# Mutating a minibinder against a restriction endonuclease subunit

The target is restriction endonuclease subunit S from Desulfovibrio.

Target sequence: MTIPLSRIADIRPGFPFRGRIEEDVTGDALVVQIKDVSREGGPDWPTLTRTRLSGRRPFPFLQDGDILLPIRGGNYFAVHLATVPEPAVAALHFFVLRADTGRVLPAFLAWQLNYGPAQEYFKQVQAGSAQLGLRRADVEQAPVAVPPLEQQARFVELAANIRR

Starting binder: MSEKEIKKIYKEYLEELKNIVKKYKNNEISFDELIQKLPSALLKYFDKFEDEPEMQKIIFEDTKKAIEEIKKK

This is the structural model for those sequences.
Amino acid sequence: MTIPLSRIADIRPGFPFRGRIEEDVTGDALVVQIKDVSREGGPDWPTLTRTRLSGRRPFPFLQDGDILLPIRGGNYFAVHLATVPEPAVAALHFFVLRADTGRVLPAFLAWQLNYGPAQEYFKQVQAGSAQLGLRRADVEQAPVAVPPLEQQARFVELAANIRR
Amino acid sequence: MSEKEIKKIYKEYLEELKNIVKKYKNNEISFDELIQKLPSALLKYFDKFEDEPEMQKIIFEDTKKAIEEIKKK
């Protein structure tokens, strides 16, 4: 049995940069861009572009447990940010998912999005769309299984063991 | 759920588990496909045993053992 992603996660867009992201070694934050992540994992934090943010505070900094979902490129994978070591934002072409941890573990949610029913759903949505990429409404409806938290923890353990 | 139905469902799970492992060992599925298929099968059978917590423990341990045997080789 599955439920829509929006019922167990807050979904927000990435930071709305107004143009080219300019490196500034004295800047406010690291920037996670599409090129910095893959299905195999999150960014190599020391290598990320540092930039100065503009606009109204507070800035939408990433937090431990956040999940990044690319919204373009046809290869939709979830990146679990287990630890965010310093102030960082996601670039515009991500959704940032923040799990309701009373219902779902972030690691389990990322696994579900990568290997569960959401993957076939993303393929179907993209095949029926004139535009490349995922809309917020599409992501909100992504199907996720939400078993009891103890079972989720067992899954996370199994998945980690398989990857080692 | 009846004892007969529990045994039938458990046998189905064991057959699916063995098939996934066999395909991986025979290079019929990739490592990425193993990561997808093995936990997904467990989720399916957790759902089939939703009111049978002891069976959920049993199939979890069976899946864990299968992973350990794959990794030994």
């Amino acid at each position: 049995m599955t439920i829509p992603l929006s019922r167990i996660a807050d979904i927000r867009p990435g930071f709305p940069f107004r143009g080219r992201i300019e490196e500034d070694v004295t800047g406010d934050a690291l920037v996670v861009q599409i090129k910095d992540v893959s299905r195999e994992g999150g960014p190599d934090w020391p290598t990320l572009t540092r930039t100065r943010l503009s606009g109204r505070r507070p800035f939408p900094f990433l937090q431990d447990g956040d999940i990044l979902l690319p919204i373009r490129g046809g290869n939709y994978f979830a990146v679990h940010l287990a630890t965010v070591p310093e102030p960082a934002v996601a670039a515009l072409h991500f959704f940032v998912l923040r799990a309701d941890t009373g219902r779902v573990l972030p690691a389990f949610l990322a696994w579900q999005l990568n290997y569960g029913p959401a993957q076939e759903y993303f393929k179907q949505v993209q095949a029926g769309s004139a535009q490349l990429g995922l809309r917020r409404a599409d992501v909100e409806q992504a199907p996720v299984a939400v078993p009891p938290l103890e079972q989720q923890a067992r899954f996370v353990e199994l998945a980690a063991n398989i990857r080692r | 759920m009846s004892e007969k139905e529990i045994k039938k469902i458990y046998k189905e799970y064991l057959e699916e588990l063995k098939n996934i492992v066999k395909k991986y060992k025979n290079n019929e599925i990739s490592f990425d496909e193993l990561i997808q298929k093995l936990p997904s099968a467990l989720l399916k059978y957790f759902d089939k045993f939703e009111d049978e917590p002891e069976m959920q423990k049993i199939i979890f341990e069976d899946t864990k053992k299968a992973i350990e045997e794959i990794k030994k080789k």

All structures and effects on binding described here are computed predictions, not measurements.

## Trial 1: Q56K

Problem: The starting binder is the first template, or best design so far. What does Q56K in helix 3 do?

Solution: Predicted affinity is about the same, and the template stays. Q56 hydrogen-bonds to target Q151, whereas lysine finds no lasting partner, suggesting that this bond contributes little.

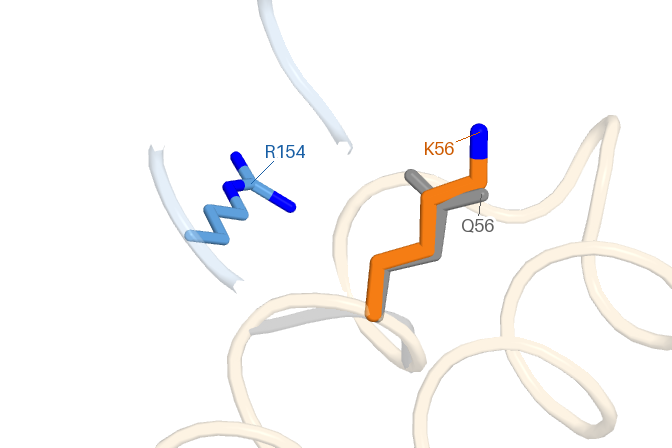
Q56K near target R154, with the old binder overlaid on the new pose (old side chain gray, new orange, target blue). In every panel, a dashed line is a polar contact in that particular model; the discussion ignores those that don't recur across predictions.

## Trial 2: D47M

Problem: How does D47M in helix 2 affect binding?

Solution: The modelled interaction gets much stronger, and M47 enters the template. Aspartate only grazes target M1, while methionine rests against M1 and A145. A flexible nonpolar side chain probably suits these hydrophobic neighbours better than a charge. Binder E50 also gains a hydrogen bond to the target backbone.

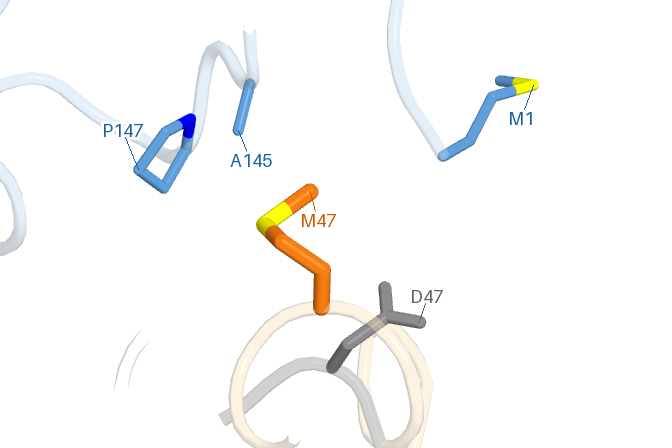
D47M beside target M1, A145 and P147.

## Trial 3: D32S+P39A+L43Y

Problem: What follows from combining D32S+P39A+L43Y in helix 2?

Solution: The variant roughly ties in silico and is not kept. In a shifted pose, Y43 adds target F108 and A145 to leucine's contacts, A39 trades target I162 for Y115, and S32 has no stable partner. Binder F31 and I35 lose target I162, so gains and losses may cancel.

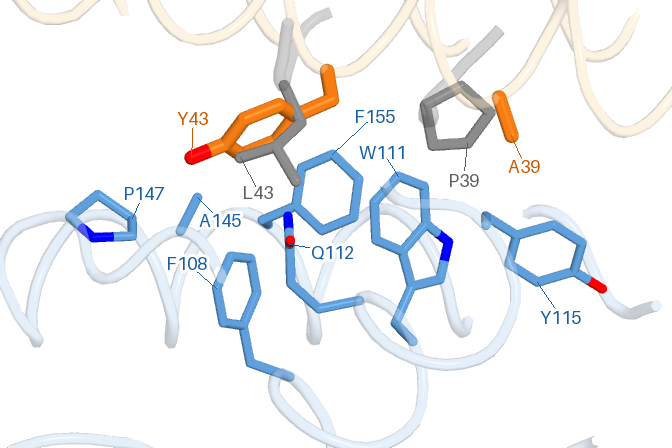
L43Y and P39A with target F108, W111, Y115, A145 and F155.

## Trial 4: I35V

Problem: Does removing one carbon with I35V in helix 2 matter?

Solution: Predicted affinity falls, so I35 stays. Both side chains lie against target I162 and R163, and the contacts do not explain the loss.

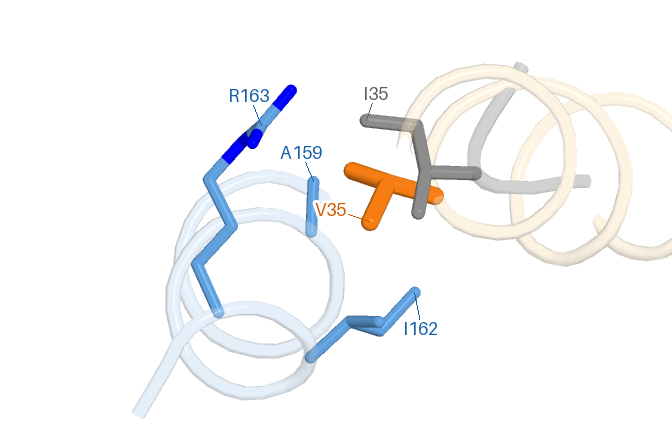
I35V near target A159, I162 and R163.

## Trial 5: K23M+D32H+A66V

Problem: How does K23M+D32H+A66V, one mutation per helix, fare?

Solution: It is predicted to bind better and becomes the template. D32 only brushes target R163, but H32 hydrogen-bonds to target Y115. Binder Q36 gains hydrogen bonds to target W111 and the A159 backbone, though binder E50 loses its bond. Neither M23 nor V66 makes lasting target contact, but no trial separates their effects from that of H32.

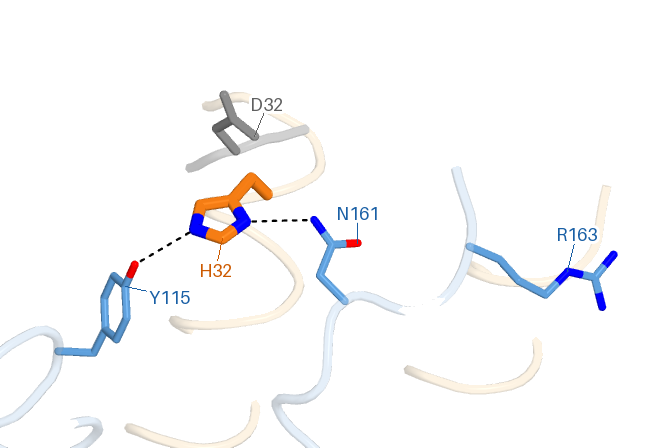
D32H with target Y115, N161 and R163.

## Trial 6: F60A

Problem: What happens with F60A in helix 3?

Solution: The variant underperforms in silico and is dropped. F60 lies against target R154, F155 and L158, while alanine merely skims L158 and I162 in a different pose. The ring probably helps seat the binder.

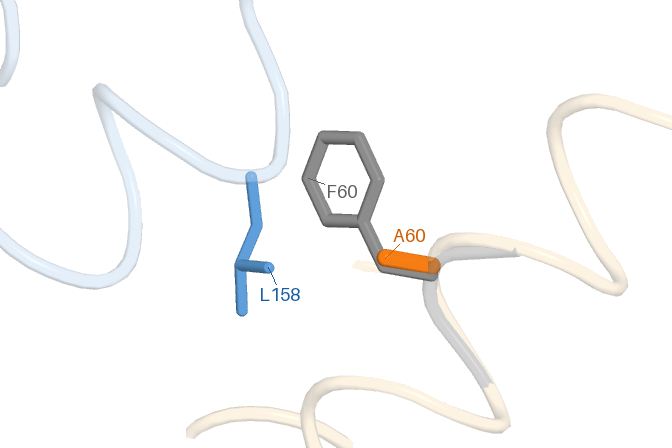
F60A near target L158, with the old binder overlaid on the new pose.

## Trial 7: F60E

Problem: How does F60E, at the same position, compare with the template?

Solution: Predicted affinity falls sharply, and F60 stays. Glutamate forms a salt bridge with target R154 but gives up the packing on F155 and L158, and binder H32 and Q36 lose their hydrogen bonds. An ion pair apparently cannot replace this hydrophobic contact.

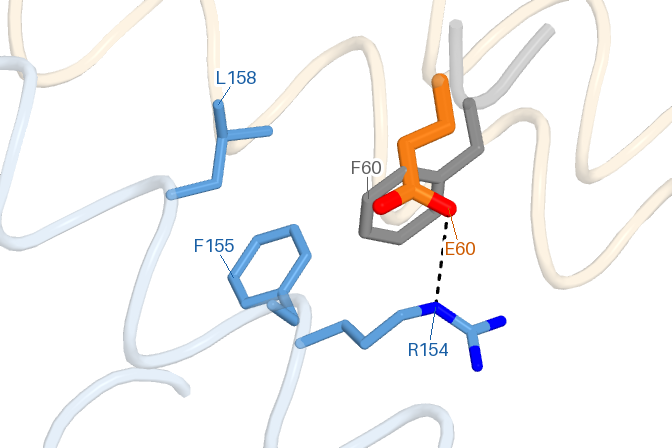
F60E beside target R154, F155 and L158.

## Trial 8: F31E

Problem: What is the effect of F31E, early in helix 2?

Solution: The modelled interaction gets much weaker, leaving the template unchanged. F31 leans on target R164, yet glutamate holds no target residue despite the nearby arginines. Binder H32 also loses its bond to target Y115. The site seems to favor a ring over a complementary charge.

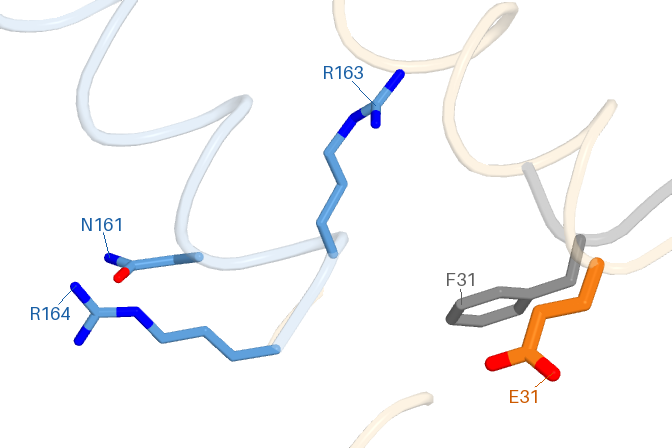
F31E near target N161, R163 and R164.

## Trial 9: K71L

Problem: Does K71L, late in helix 3, change the prediction?

Solution: The variant is predicted to bind worse, so K71 remains. Lysine lightly touches target N161, I162 and R163, and leucine only I162. The cost may be indirect, as binder Q36 and P39 lose contacts with target A159, and binder F60 with target L158.

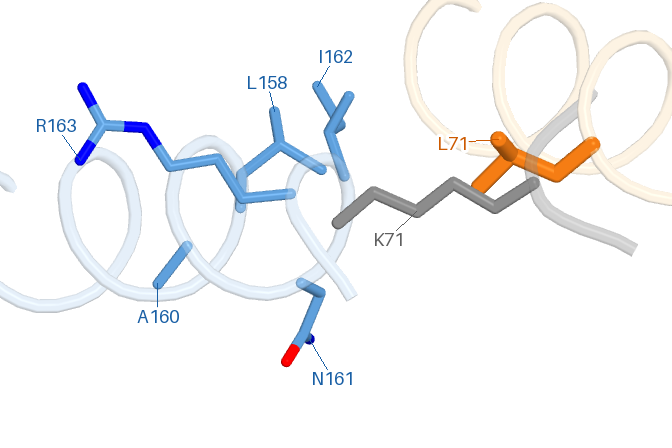
K71L with target L158, N161, I162 and R163.

## Trial 10: F60D

Problem: What does F60D do in helix 3?

Solution: It underperforms by a wide margin in silico and is discarded. No reliable pose emerges, so its contacts are unknown. A short, charged side chain is presumably a poor substitute for the ring against target F155 and L158.

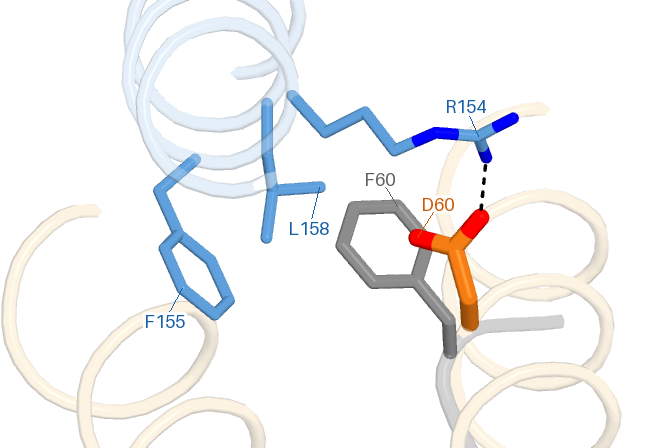
F60D with target R154, F155 and L158.

## Trial 11: F31Y

Problem: F31Y adds a hydroxyl in helix 2. With what result?

Solution: Predicted affinity hardly moves, and the template keeps F31. Tyrosine preserves the packing against target R164 and adds a hydrogen bond to the I162 backbone. The shared ring appears to matter more than the extra bond.

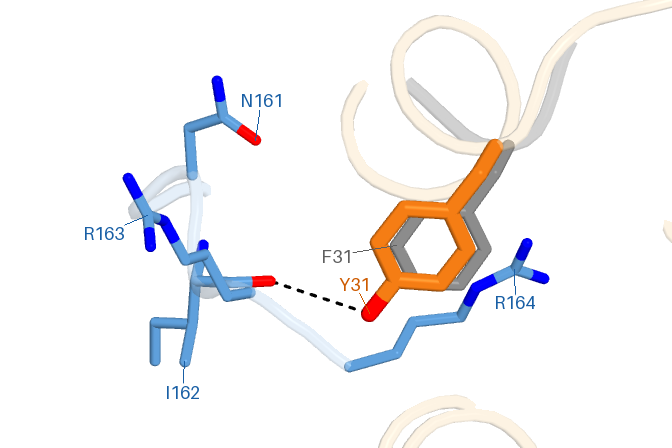
F31Y beside target I162, R163 and R164.

## Trial 12: F31M+Q36N+L43I

Problem: How does helix 2 respond to F31M+Q36N+L43I?

Solution: The design is predicted to bind far worse and is set aside. M31 loses target R164. N36 hydrogen-bonds to target Y115 in place of W111 and A159. I43 touches target F108, Q112 and F155 but gives up W111, A145 and P147. Shape seems to matter even among similar residues, though no single mutation can be blamed.

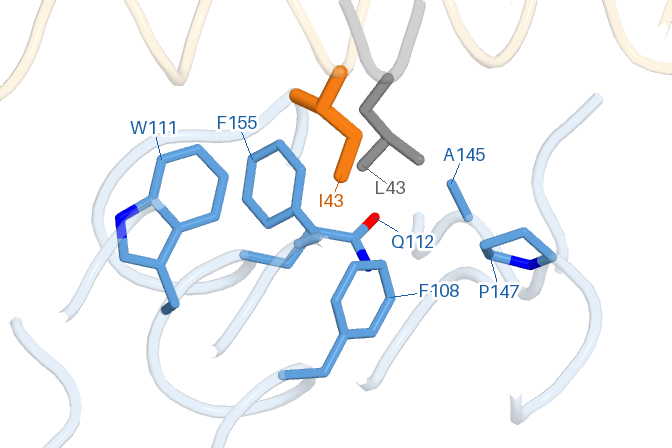
L43I among target F108, W111, Q112, A145, P147 and F155.

## Trial 13: L43R

Problem: What comes of L43R in helix 2?

Solution: Predicted affinity falls steeply, so L43 stays. Leucine nestles among target F108, W111, A145, P147 and F155, while the arginine variant cannot be placed with confidence. Burying a charge in this nonpolar pocket is probably too costly.

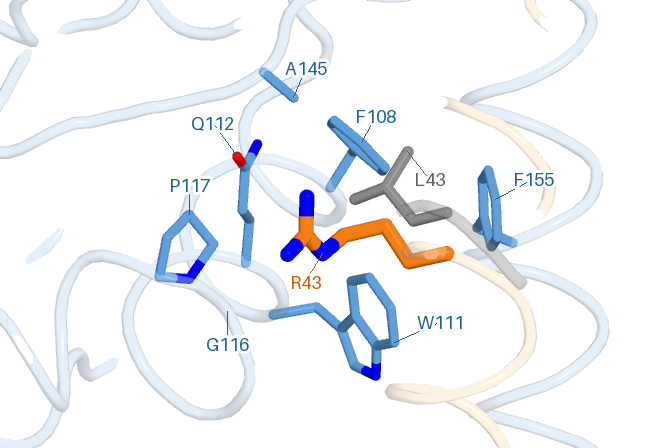
L43R with target F108, W111, A145 and F155.

## Trial 14: F31L+F46A+F60Y

Problem: What does F31L+F46A+F60Y do across helices 2 and 3?

Solution: The modelled interaction gets far weaker, and the template stands. L31 loses target R164, A46 loses target P147 and Q151, and Y60 loses target F155. The pose shifts, and the hydrogen bonds of binder H32 and Q36 disappear. Reduced packing is a plausible cause, but each mutation's share is unknown.

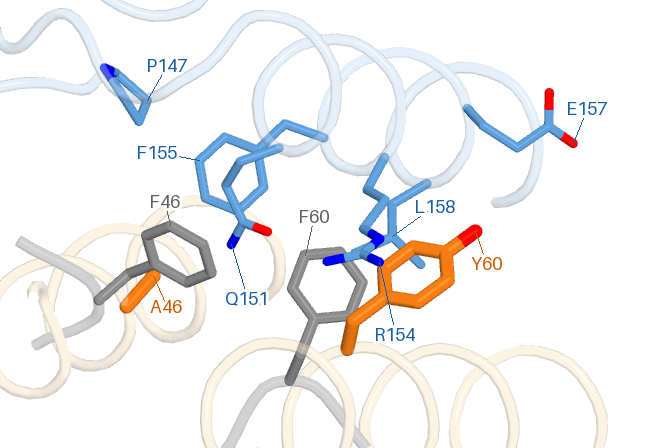
F60Y and F46A with target P147, Q151, R154, F155 and L158.

## Trial 15: Q36T+P39F+E61L

Problem: How does Q36T+P39F+E61L, in helices 2 and 3, perform?

Solution: It greatly underperforms in silico and is not kept. T36 lacks glutamine's hydrogen bonds, and L61 loses glutamate's faint contact with target R154. F39 adds target Y115 and I162, but the binder shifts and its L43 leaves target F108 and A145. The ring may be too bulky, though it is not tested alone.

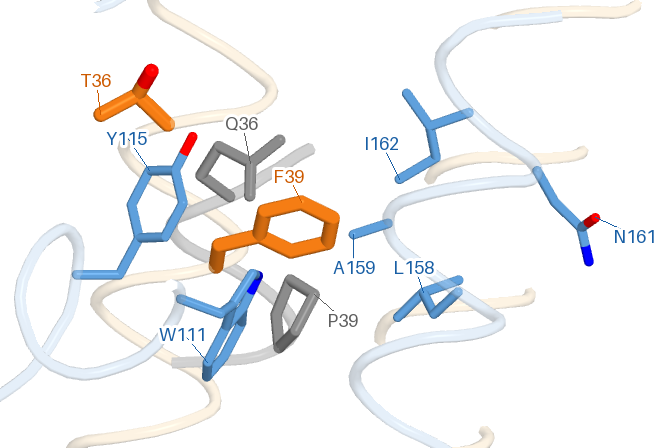
P39F and Q36T with target W111, Y115, L158, A159 and I162.

## Trial 16: P39V

Problem: What happens with P39V in helix 2?

Solution: Predicted affinity rises, and V39 joins the template. Valine keeps proline's contacts with target W111, L158 and A159 and adds F155, while binder Y24 gains a hydrogen bond to target R163. Valine probably fills the site better, and restoring the backbone NH that proline lacks may steady the helix.

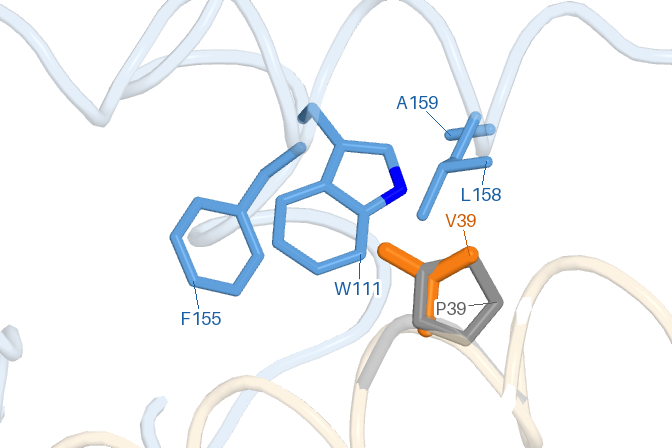
P39V among target W111, F155, L158 and A159.

## The final design: K23M+D32H+P39V+D47M+A66V

The best design combines the mutations of trials 2, 5 and 16 and is predicted to bind far better than the starting binder, with a confidently modelled interface.

Final sequence: MSEKEIKKIYKEYLEELKNIVKMYKNNEISFHELIQKLVSALLKYFMKFEDEPEMQKIIFEDTKKVIEEIKKK

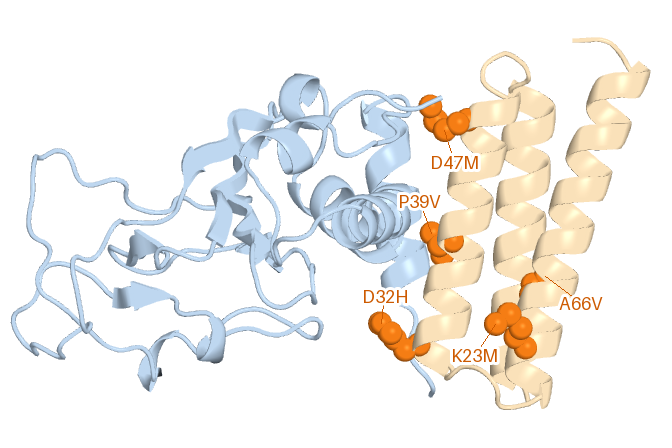
The final complex, with the target pale blue, the binder pale orange and the mutated side chains as orange spheres.

## What this target wants from a binder

The predictions favor a nonpolar face on binder helix 2 that covers target F108, W111, A145, P147 and F155. It carries a compact valine at 39, leucine at 43 and methionine at 47, with F46 alongside and isoleucine preferred over valine at 35. Aromatic rings flank this face: phenylalanine at binder position 60 meets target R154, F155 and L158, and phenylalanine or tyrosine at 31 meets the target's C-terminal residues.

Polar side chains complete the modelled interface. Binder H32 hydrogen-bonds to target Y115, Q36 to target W111 and A159, and K71 to target N161.

The predictions argue against acids at binder positions 31 and 60, arginine at 43, alanine at 60 and leucine at 71. On this surface, a new salt bridge or hydrogen bond appears to count for less than well-fitted hydrophobic packing.